The target is the bacterial UPF0235 protein A2341_25755, and the binder is a 126-residue nanobody. All structures are computed, and every change in binding is a model's prediction, not a measurement.

Target sequence: MPAWLHPQGDVLLADVLVSTRASRTRIMGVHDGRLKVQVAAPPVDGQANKALIRFLAETLDVPRAQLEIVGGHANRRKTVRLISVTIQKVLLRLSPHRP

Starting nanobody, numbered sequentially rather than by an antibody scheme: QVQLVESGGGLVQAGGSLRLSCAASGNLHDIFIVGWYRQTPGSQRELVATILLDRSSSAGNTNYVDSVKGRFTISGDNAKNTVYLQMSSLKPEDTAVYYCNLVDFDLELLLRYSYWGQGTQVTVSS

Here is the predicted structure of the unmutated complex.
């Protein structure tokens, strides 16, 4: 199990570290046991949170309704709840092929 | 690197059983996904079953396509270097070349490495 991904009942919790004001939104790797994501959004809480959720939903190929920030709304350290998403899908979608 | 050796294919009558094996050699990380795929001539390779294996924990999560649920079972051993597909209640439409795929995860780099076996023929006669 990745250090940043936690089963909780029927859902998954993802520990995320967000950095803002990036030129593009992308995954930066694992930093301090958290999935680091840079977002192309200013550090206004609503905008960065929307950019994070939009990016994760697109990357995981799931509707945005299956993702929710459940902790750290105003903090760079966030917890995201993933509904009806398997661990296998998370690993495959968030770990690109080694060339 | 990782090499995959498949075995257990063959000819069997409808209603019979076969056990496919996929043995991995080489260095694996702690988490990997093994999948069985099958292909008939003129068709794309299709997923049959997957198992998520974590060397630091017990039995992994499994998934099956609807056409094989209740008939096929994917499992791994305690060392998690060999994965099996137990096929029961075989039908002529299960006739295909079966391929083993292993996806190994480097969780520090968030990278995956994909490996394929050469395939094993399963033929189910009526």
């Amino acid at each position: 199990m990745p250090a940043w991904l936690h089963p909780q009942g029927d859902v998954l919790l993802a520990d995320v570290l967000v950095s803002t004001r990036a030129s593009r939104t992308r995954i930066m790797g694992v930093h301090d046991g958290r999935l680091k994501v840079q977002v192309a959004a200013p550090p206004v809480d609503g905008q960065a949170n929307k950019a994070l959720i939009r990016f994760l939903a697109e990357t995981l190929d799931v509707p945005r309704a299956q993702l929710e920030i459940v902790g750290g709304h105003a903090n760079r350290r966030k917890t995201v709840r993933l509904i009806s998403v398997t661990i296998q899908k998370v690993l495959l979608r968030l770990s690109p092929h080694r060339p | 690197q990782v090499q995959l050796v498949e075995s257990g294919g063959g000819l069997v009558q409808a209603g019979g059983s076969l056990r496919l094996s996929c043995a991995a050699s080489g260095n694996l990380h702690d988490i990997f996904i093994v999948g069985w795929y099958r292909q008939t001539p003129g068709s794309q390779r299709e997923l049959v079953a997957t198992i998520l294996l974590d060397r630091s924990s017990s039995a992994g999560n499994t998934n099956y396509v609807d056409s094989v649920k209740g008939r096929f079972t994917i499992s791994g051993d305690n060392a998690k270097n060999t994965v099996y597909l137990q096929m029961s209640s075989l039908k002529p439409e299960d006739t295909a070349v079966y391929y083993c795929n292993l996806v190994d995860f480097d969780l520090e780099l968030l990278l995956r490495y994909s490996y394929w076996g050469q395939g094993t023929q399963v033929t189910v006669s009526s």

The nanobody sits against the target's C-terminal helix and the tail that follows it. Binder I33, L52 and F105 cover the helix at I87, Q88, L91 and L92, while T50 and N61 hydrogen-bond to target Q88. In CDR3, R112 and Y113 meet the tail, and L110 rests on target G29 and V30. Binder I31, D54 and L107 touch the target's N-terminus.

## Round 1: position 113

The model predicts that Y to W at position 113, in CDR3, leaves binding about the same. Tyrosine both packs against target R98 and hydrogen-bonds to it. Tryptophan keeps only the packing, while binder V103 gains contact with target L92. The starting design stays.

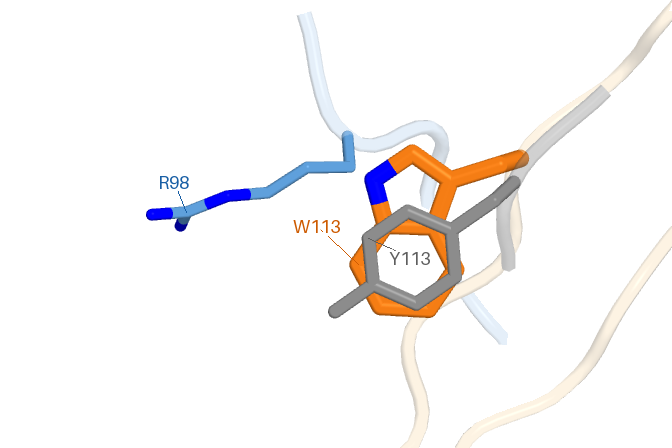
Y to W at position 113 beside target R98, with the old side chain gray, the new one orange and the target blue. Each close-up shows one of several predicted models, with close polar atoms joined by dashes; the text goes by what most predictions agree on, which may be fewer bonds.

## Round 2: positions 111 and 112

This variant combines L to F at position 111 with R to Q at position 112, and its predicted binding is stronger than the starting design's. Leucine only grazes the target's tail, whereas phenylalanine lies against P96 and R98. Glutamine keeps arginine's hydrogen bonds to the target backbone at L92, S95, P96 and R98, gives up some packing and adds a bond to H97. Neither mutation can be credited alone, and both carry forward.

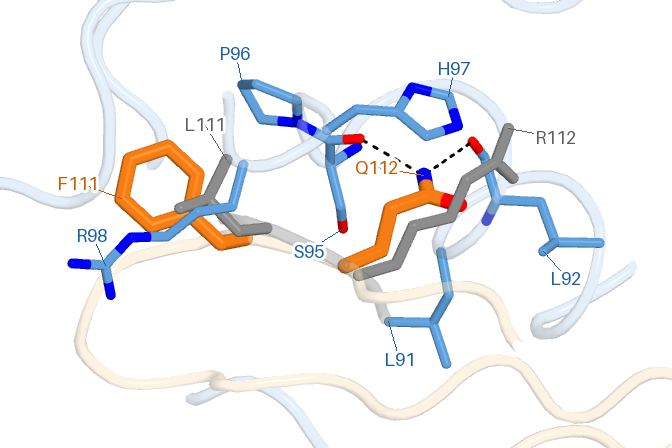
L to F at position 111 and R to Q at position 112, with target L92 and S95 through R98.

## Round 3: position 54

For D to M at position 54, in CDR2, the predicted change in binding is negligible. In the best design so far, aspartate hardly reaches target M1, and methionine does no more. Binder N61 loses a hydrogen bond to target Q88 at no evident cost. D54 stays.

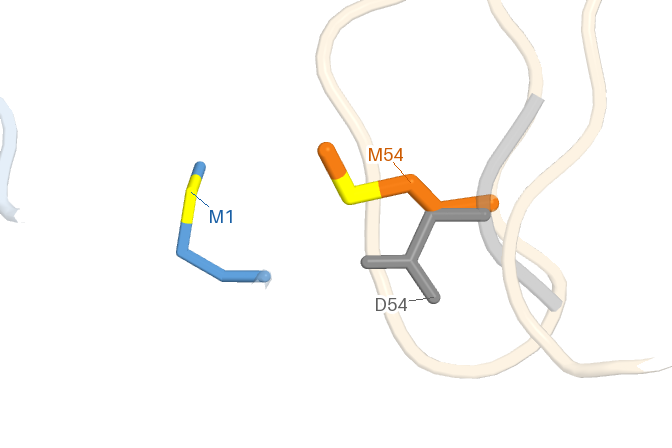
D to M at position 54, near target M1.

## Round 4: position 112

With Q to M at position 112, the target is predicted to be held less well than by the best design so far. Methionine packs against target L92 and S95 but makes none of glutamine's hydrogen bonds. Its binder neighbours F111 and Y113 also lose packing on the tail, which suggests that those bonds position this stretch of CDR3. Q112 stays.

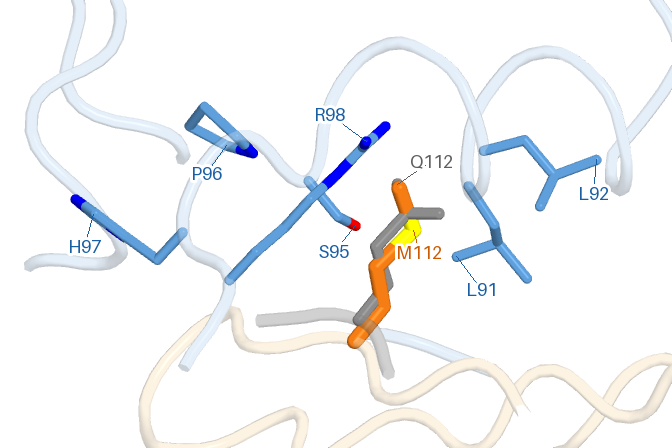
Q to M at position 112, with target L92 and S95 through R98.

## Round 5: position 111

The model expects F to G at position 111 to strengthen the interface. The ring's packing on target P96 and R98 disappears, as do the bonds from binder N61 to Q88 and from Q112 to H97. In exchange, the backbones of binder L109 and L110 hydrogen-bond to target R98. Glycine may give the loop the room or flexibility to make these bonds. This becomes the best design so far.

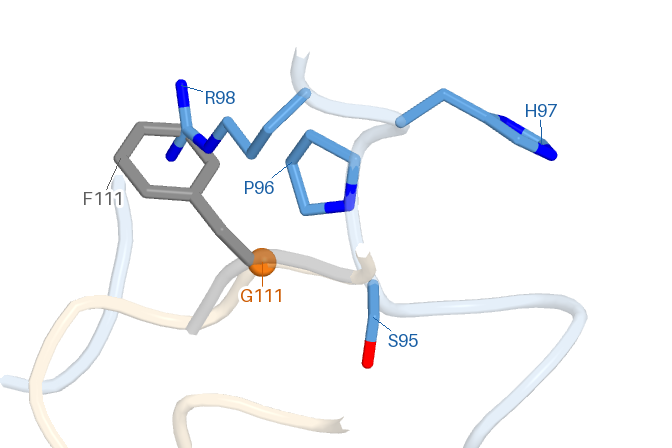
F to G at position 111, with target S95 through R98.

## Round 6: position 111

The variant with G to S at position 111 has weaker predicted binding than the best design so far. Serine packs against target R98, and binder Q112 regains its bond to H97, but L109 and L110 lose their backbone bonds to R98. Even a small side chain seems to disturb that arrangement, so G111 stays.

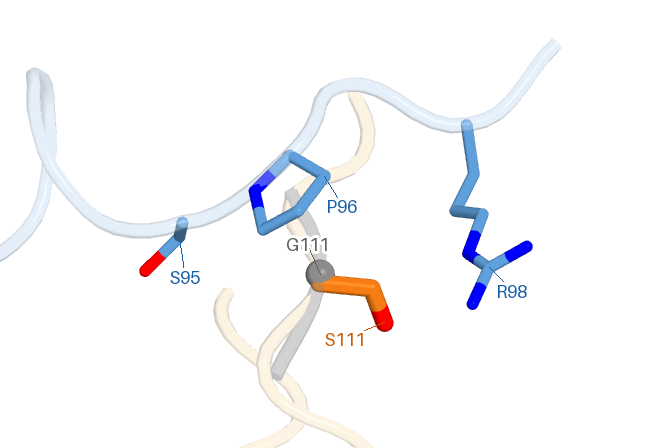
G to S at position 111, with target S95, P96 and R98.

## Round 7: position 112

For Q to N at position 112, the prediction is a large drop in binding. Asparagine keeps the amide on a side chain one carbon shorter. It still bonds to the target's S95, P96 and R98 backbone and adds a bond to H97, but loses the bond to L92 and the packing on S95. Reaching the end of the helix appears to matter. Q112 is retained.

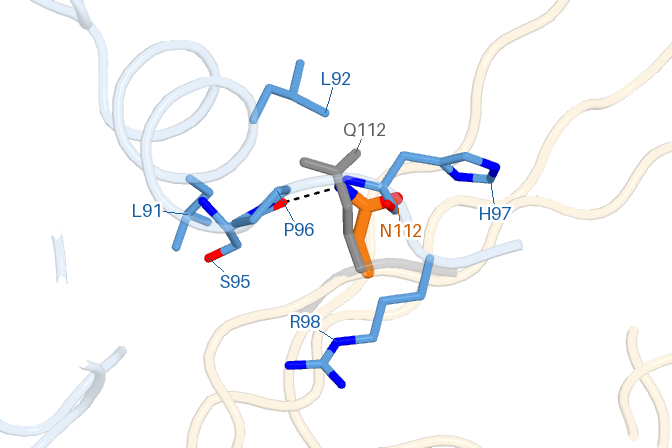
Q to N at position 112, with target L92 and S95 through R98.

## Round 8: position 31

With I to V at position 31, in CDR1, the target is predicted to be engaged better. Isoleucine packs against target M1, whereas the smaller valine only brushes M1 and L91. Binder L107 now packs against M1, and N61 recovers its backbone bond to target Q88. Trimming the side chain may let its surroundings settle more closely. V31 joins Q112 and G111 in the best design so far.

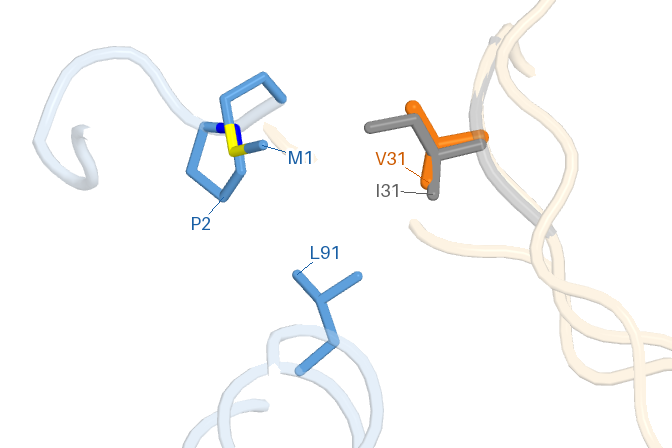
I to V at position 31, with target M1, P2 and L91.

## Round 9: position 112

The model predicts that Q to M at position 112, now alongside G111 and V31, greatly weakens the interface. Methionine packs against target L92, S95 and R98, but a backbone bond to H97 is all that replaces glutamine's network. Binder L109 and L110 also lose their bonds to R98. New contacts from L110 to target H97 and Y113 to P99 apparently do not compensate. Q112 stays.

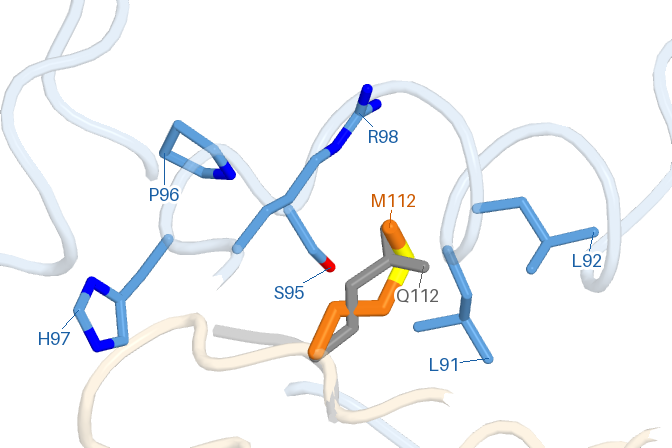
Q to M at position 112, with target L92 and S95 through R98.

## Round 10: position 113

The variant with Y to F at position 113 is expected to bind more weakly than the best design so far. Both rings pack against target R98, so the contacts do not explain the loss. A polar group on the ring, which tyrosine and tryptophan have and phenylalanine lacks, may help beside this charged residue. Y113 stays.

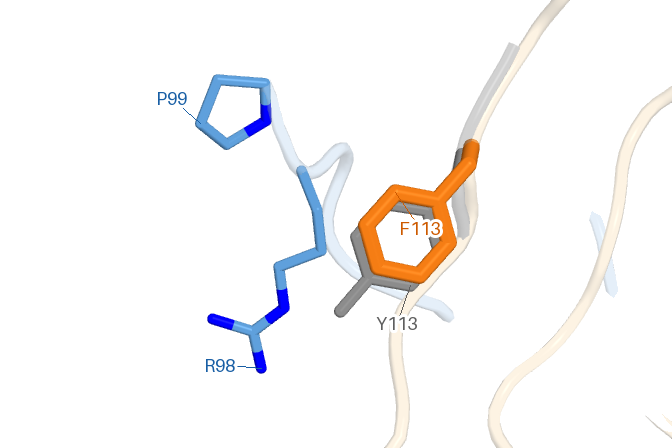
Y to F at position 113, with target R98 and P99.

## Round 11: position 54

For D to M at position 54, the computed change this time is a steep fall in binding. In the best design so far, aspartate hydrogen-bonds to the backbone of target M1, which methionine merely grazes. That bond was absent going into round 3, which may be why the same mutation was tolerated there. D54 is kept.

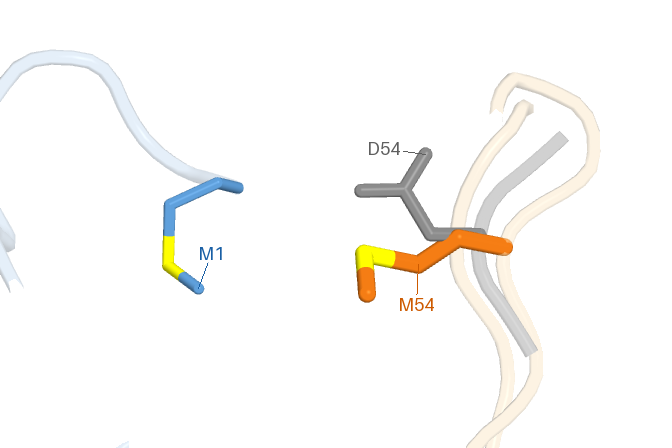
D to M at position 54, beside target M1.

## Round 12: position 103

With V to F at position 103, in CDR3, predicted binding is far worse. Valine packs against target L92, whereas the phenylalanine variant cannot be placed on the target with confidence. The ring is plausibly too bulky for this spot, though there are no reliable contacts to confirm it. V103 stays.

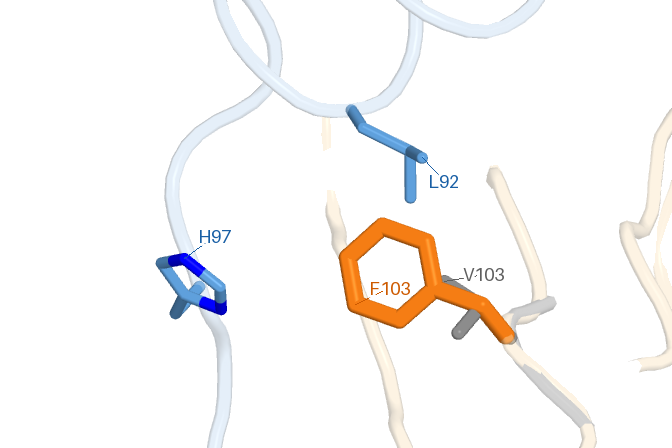
V to F at position 103, laid onto the earlier design's pose, with target L92 and H97.

## Round 13: position 52

The model predicts that L to S at position 52, in CDR2, sharply weakens the interface. Leucine covers target I87 and Q88 on the helix, and with serine the model finds no trustworthy arrangement of the complex. A small polar side chain probably cannot replace that hydrophobic cover. L52 stays.

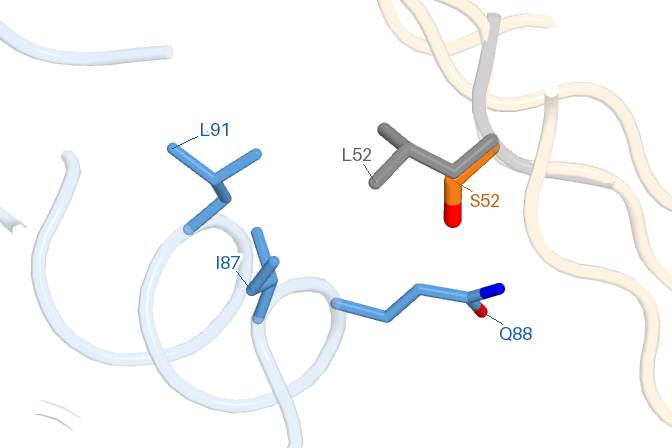
L to S at position 52, laid onto the earlier design's pose, with target I87, Q88 and L91.

## Round 14: positions 50 and 54

This variant pairs T to N at position 50 with D to K at position 54, and its predicted binding is far weaker than that of the best design so far. The nanobody sits differently. Position 50 trades its hydrogen bond to target Q88 for packing and a hydrogen bond at L92. Lysine reverses the charge at 54, loses the bond to target M1 and finds no stable partner. The two effects cannot be separated, and neither mutation is kept.

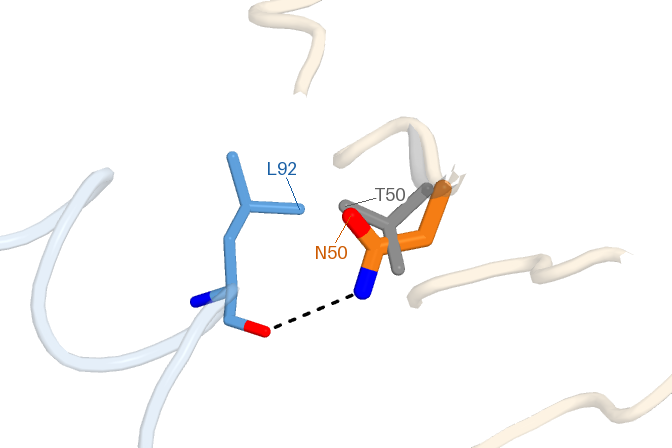
T to N at position 50 beside target L92, with the old binder laid onto the new pose.

## Round 15: position 103

For V to N at position 103, the model shows essentially no change in binding. Asparagine packs against target L92 as valine does. Binder I33 and L110 gain contacts with target L91 and L35 respectively, while T50 loses its bond to Q88. Taken with round 12, this suggests that size matters more than polarity here. V103 remains.

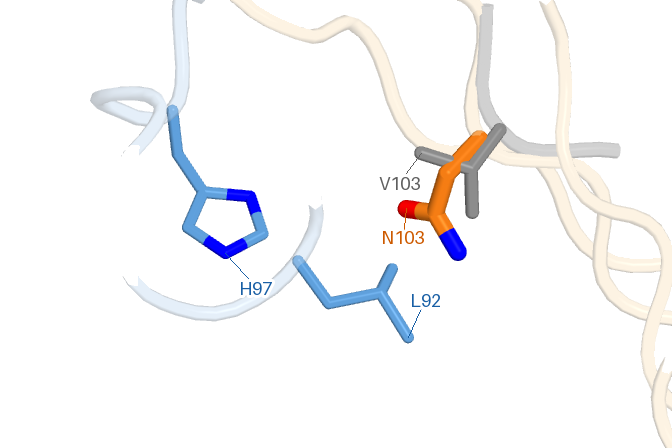
V to N at position 103, with target L92 and H97.

## Round 16: position 112

With Q to S at position 112, the target is predicted to be engaged less well. Serine keeps the backbone pairing with target P96 and R98 and bonds to H97, but seems too short to bond to L92 and S95. The contacts do not explain why it costs less than asparagine. Q112 stays.

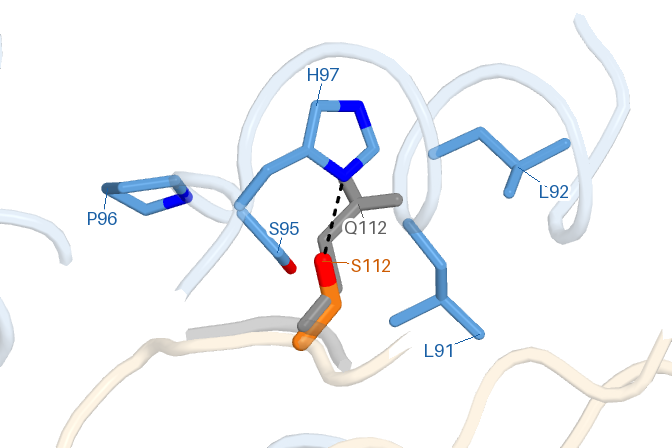
Q to S at position 112, with target L92, S95, P96 and H97.

## Round 17: positions 54 and 112

The model predicts that D to M at position 54, together with Q to M at position 112, greatly weakens the interface. Binder M54 packs against target M1 and M112 against L92, S95 and R98, but both give up side-chain hydrogen bonds to the target backbone. Binder L52 and N61 also lose contacts with target Q88. Each mutation alone is already costly in this design, and neither is kept.

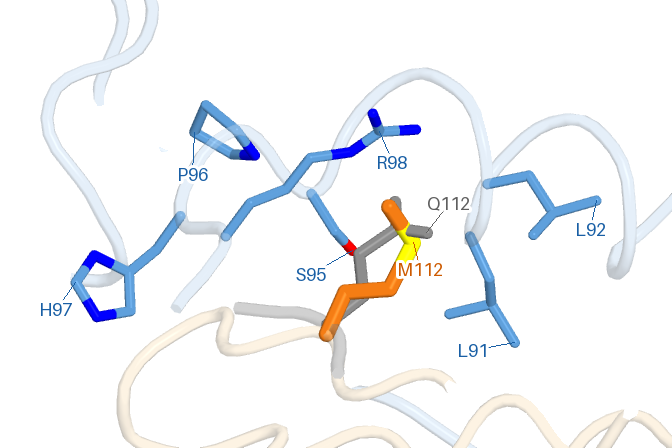
Q to M at position 112 in the double mutant, with target L92 and S95 through R98.

## The resulting design

The best design overall comes from round 8 and differs from the start by I to V at position 31, L to G at position 111 and R to Q at position 112. Its modelled interface is confident, and its predicted binding is far better than the starting design's.

Final nanobody: QVQLVESGGGLVQAGGSLRLSCAASGNLHDVFIVGWYRQTPGSQRELVATILLDRSSSAGNTNYVDSVKGRFTISGDNAKNTVYLQMSSLKPEDTAVYYCNLVDFDLELLGQYSYWGQGTQVTVSS

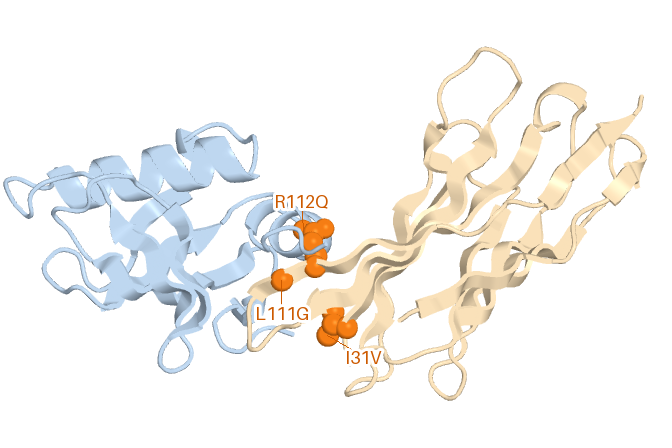
The final complex, with the target pale blue, the binder pale orange and the side chains that differ from the start as orange spheres.

## What this target wants

Along the target's helix, the predictions favor hydrophobic cover from binder I33, L52 and F105, with a compact residue at 103 against target L92. Binder T50 and N61 add hydrogen bonds to target Q88, though each can lapse without a predicted penalty.

Where the helix gives way to the tail, they favor a long polar side chain at binder 112, such as glutamine, that reaches the backbone of both target L92 and S95. Glycine is preferred at 111, where it seems to let binder L109 and L110 bond to target R98, and tyrosine suits 113. At the target's N-terminus, they favor aspartate at 54 bonding to the M1 backbone, and valine over isoleucine at 31.

The changes to avoid are a shorter or nonpolar side chain at 112, adding a side chain at 111, bulk at 103, serine at 52, phenylalanine at 113, and replacing D54 when it holds its hydrogen bond.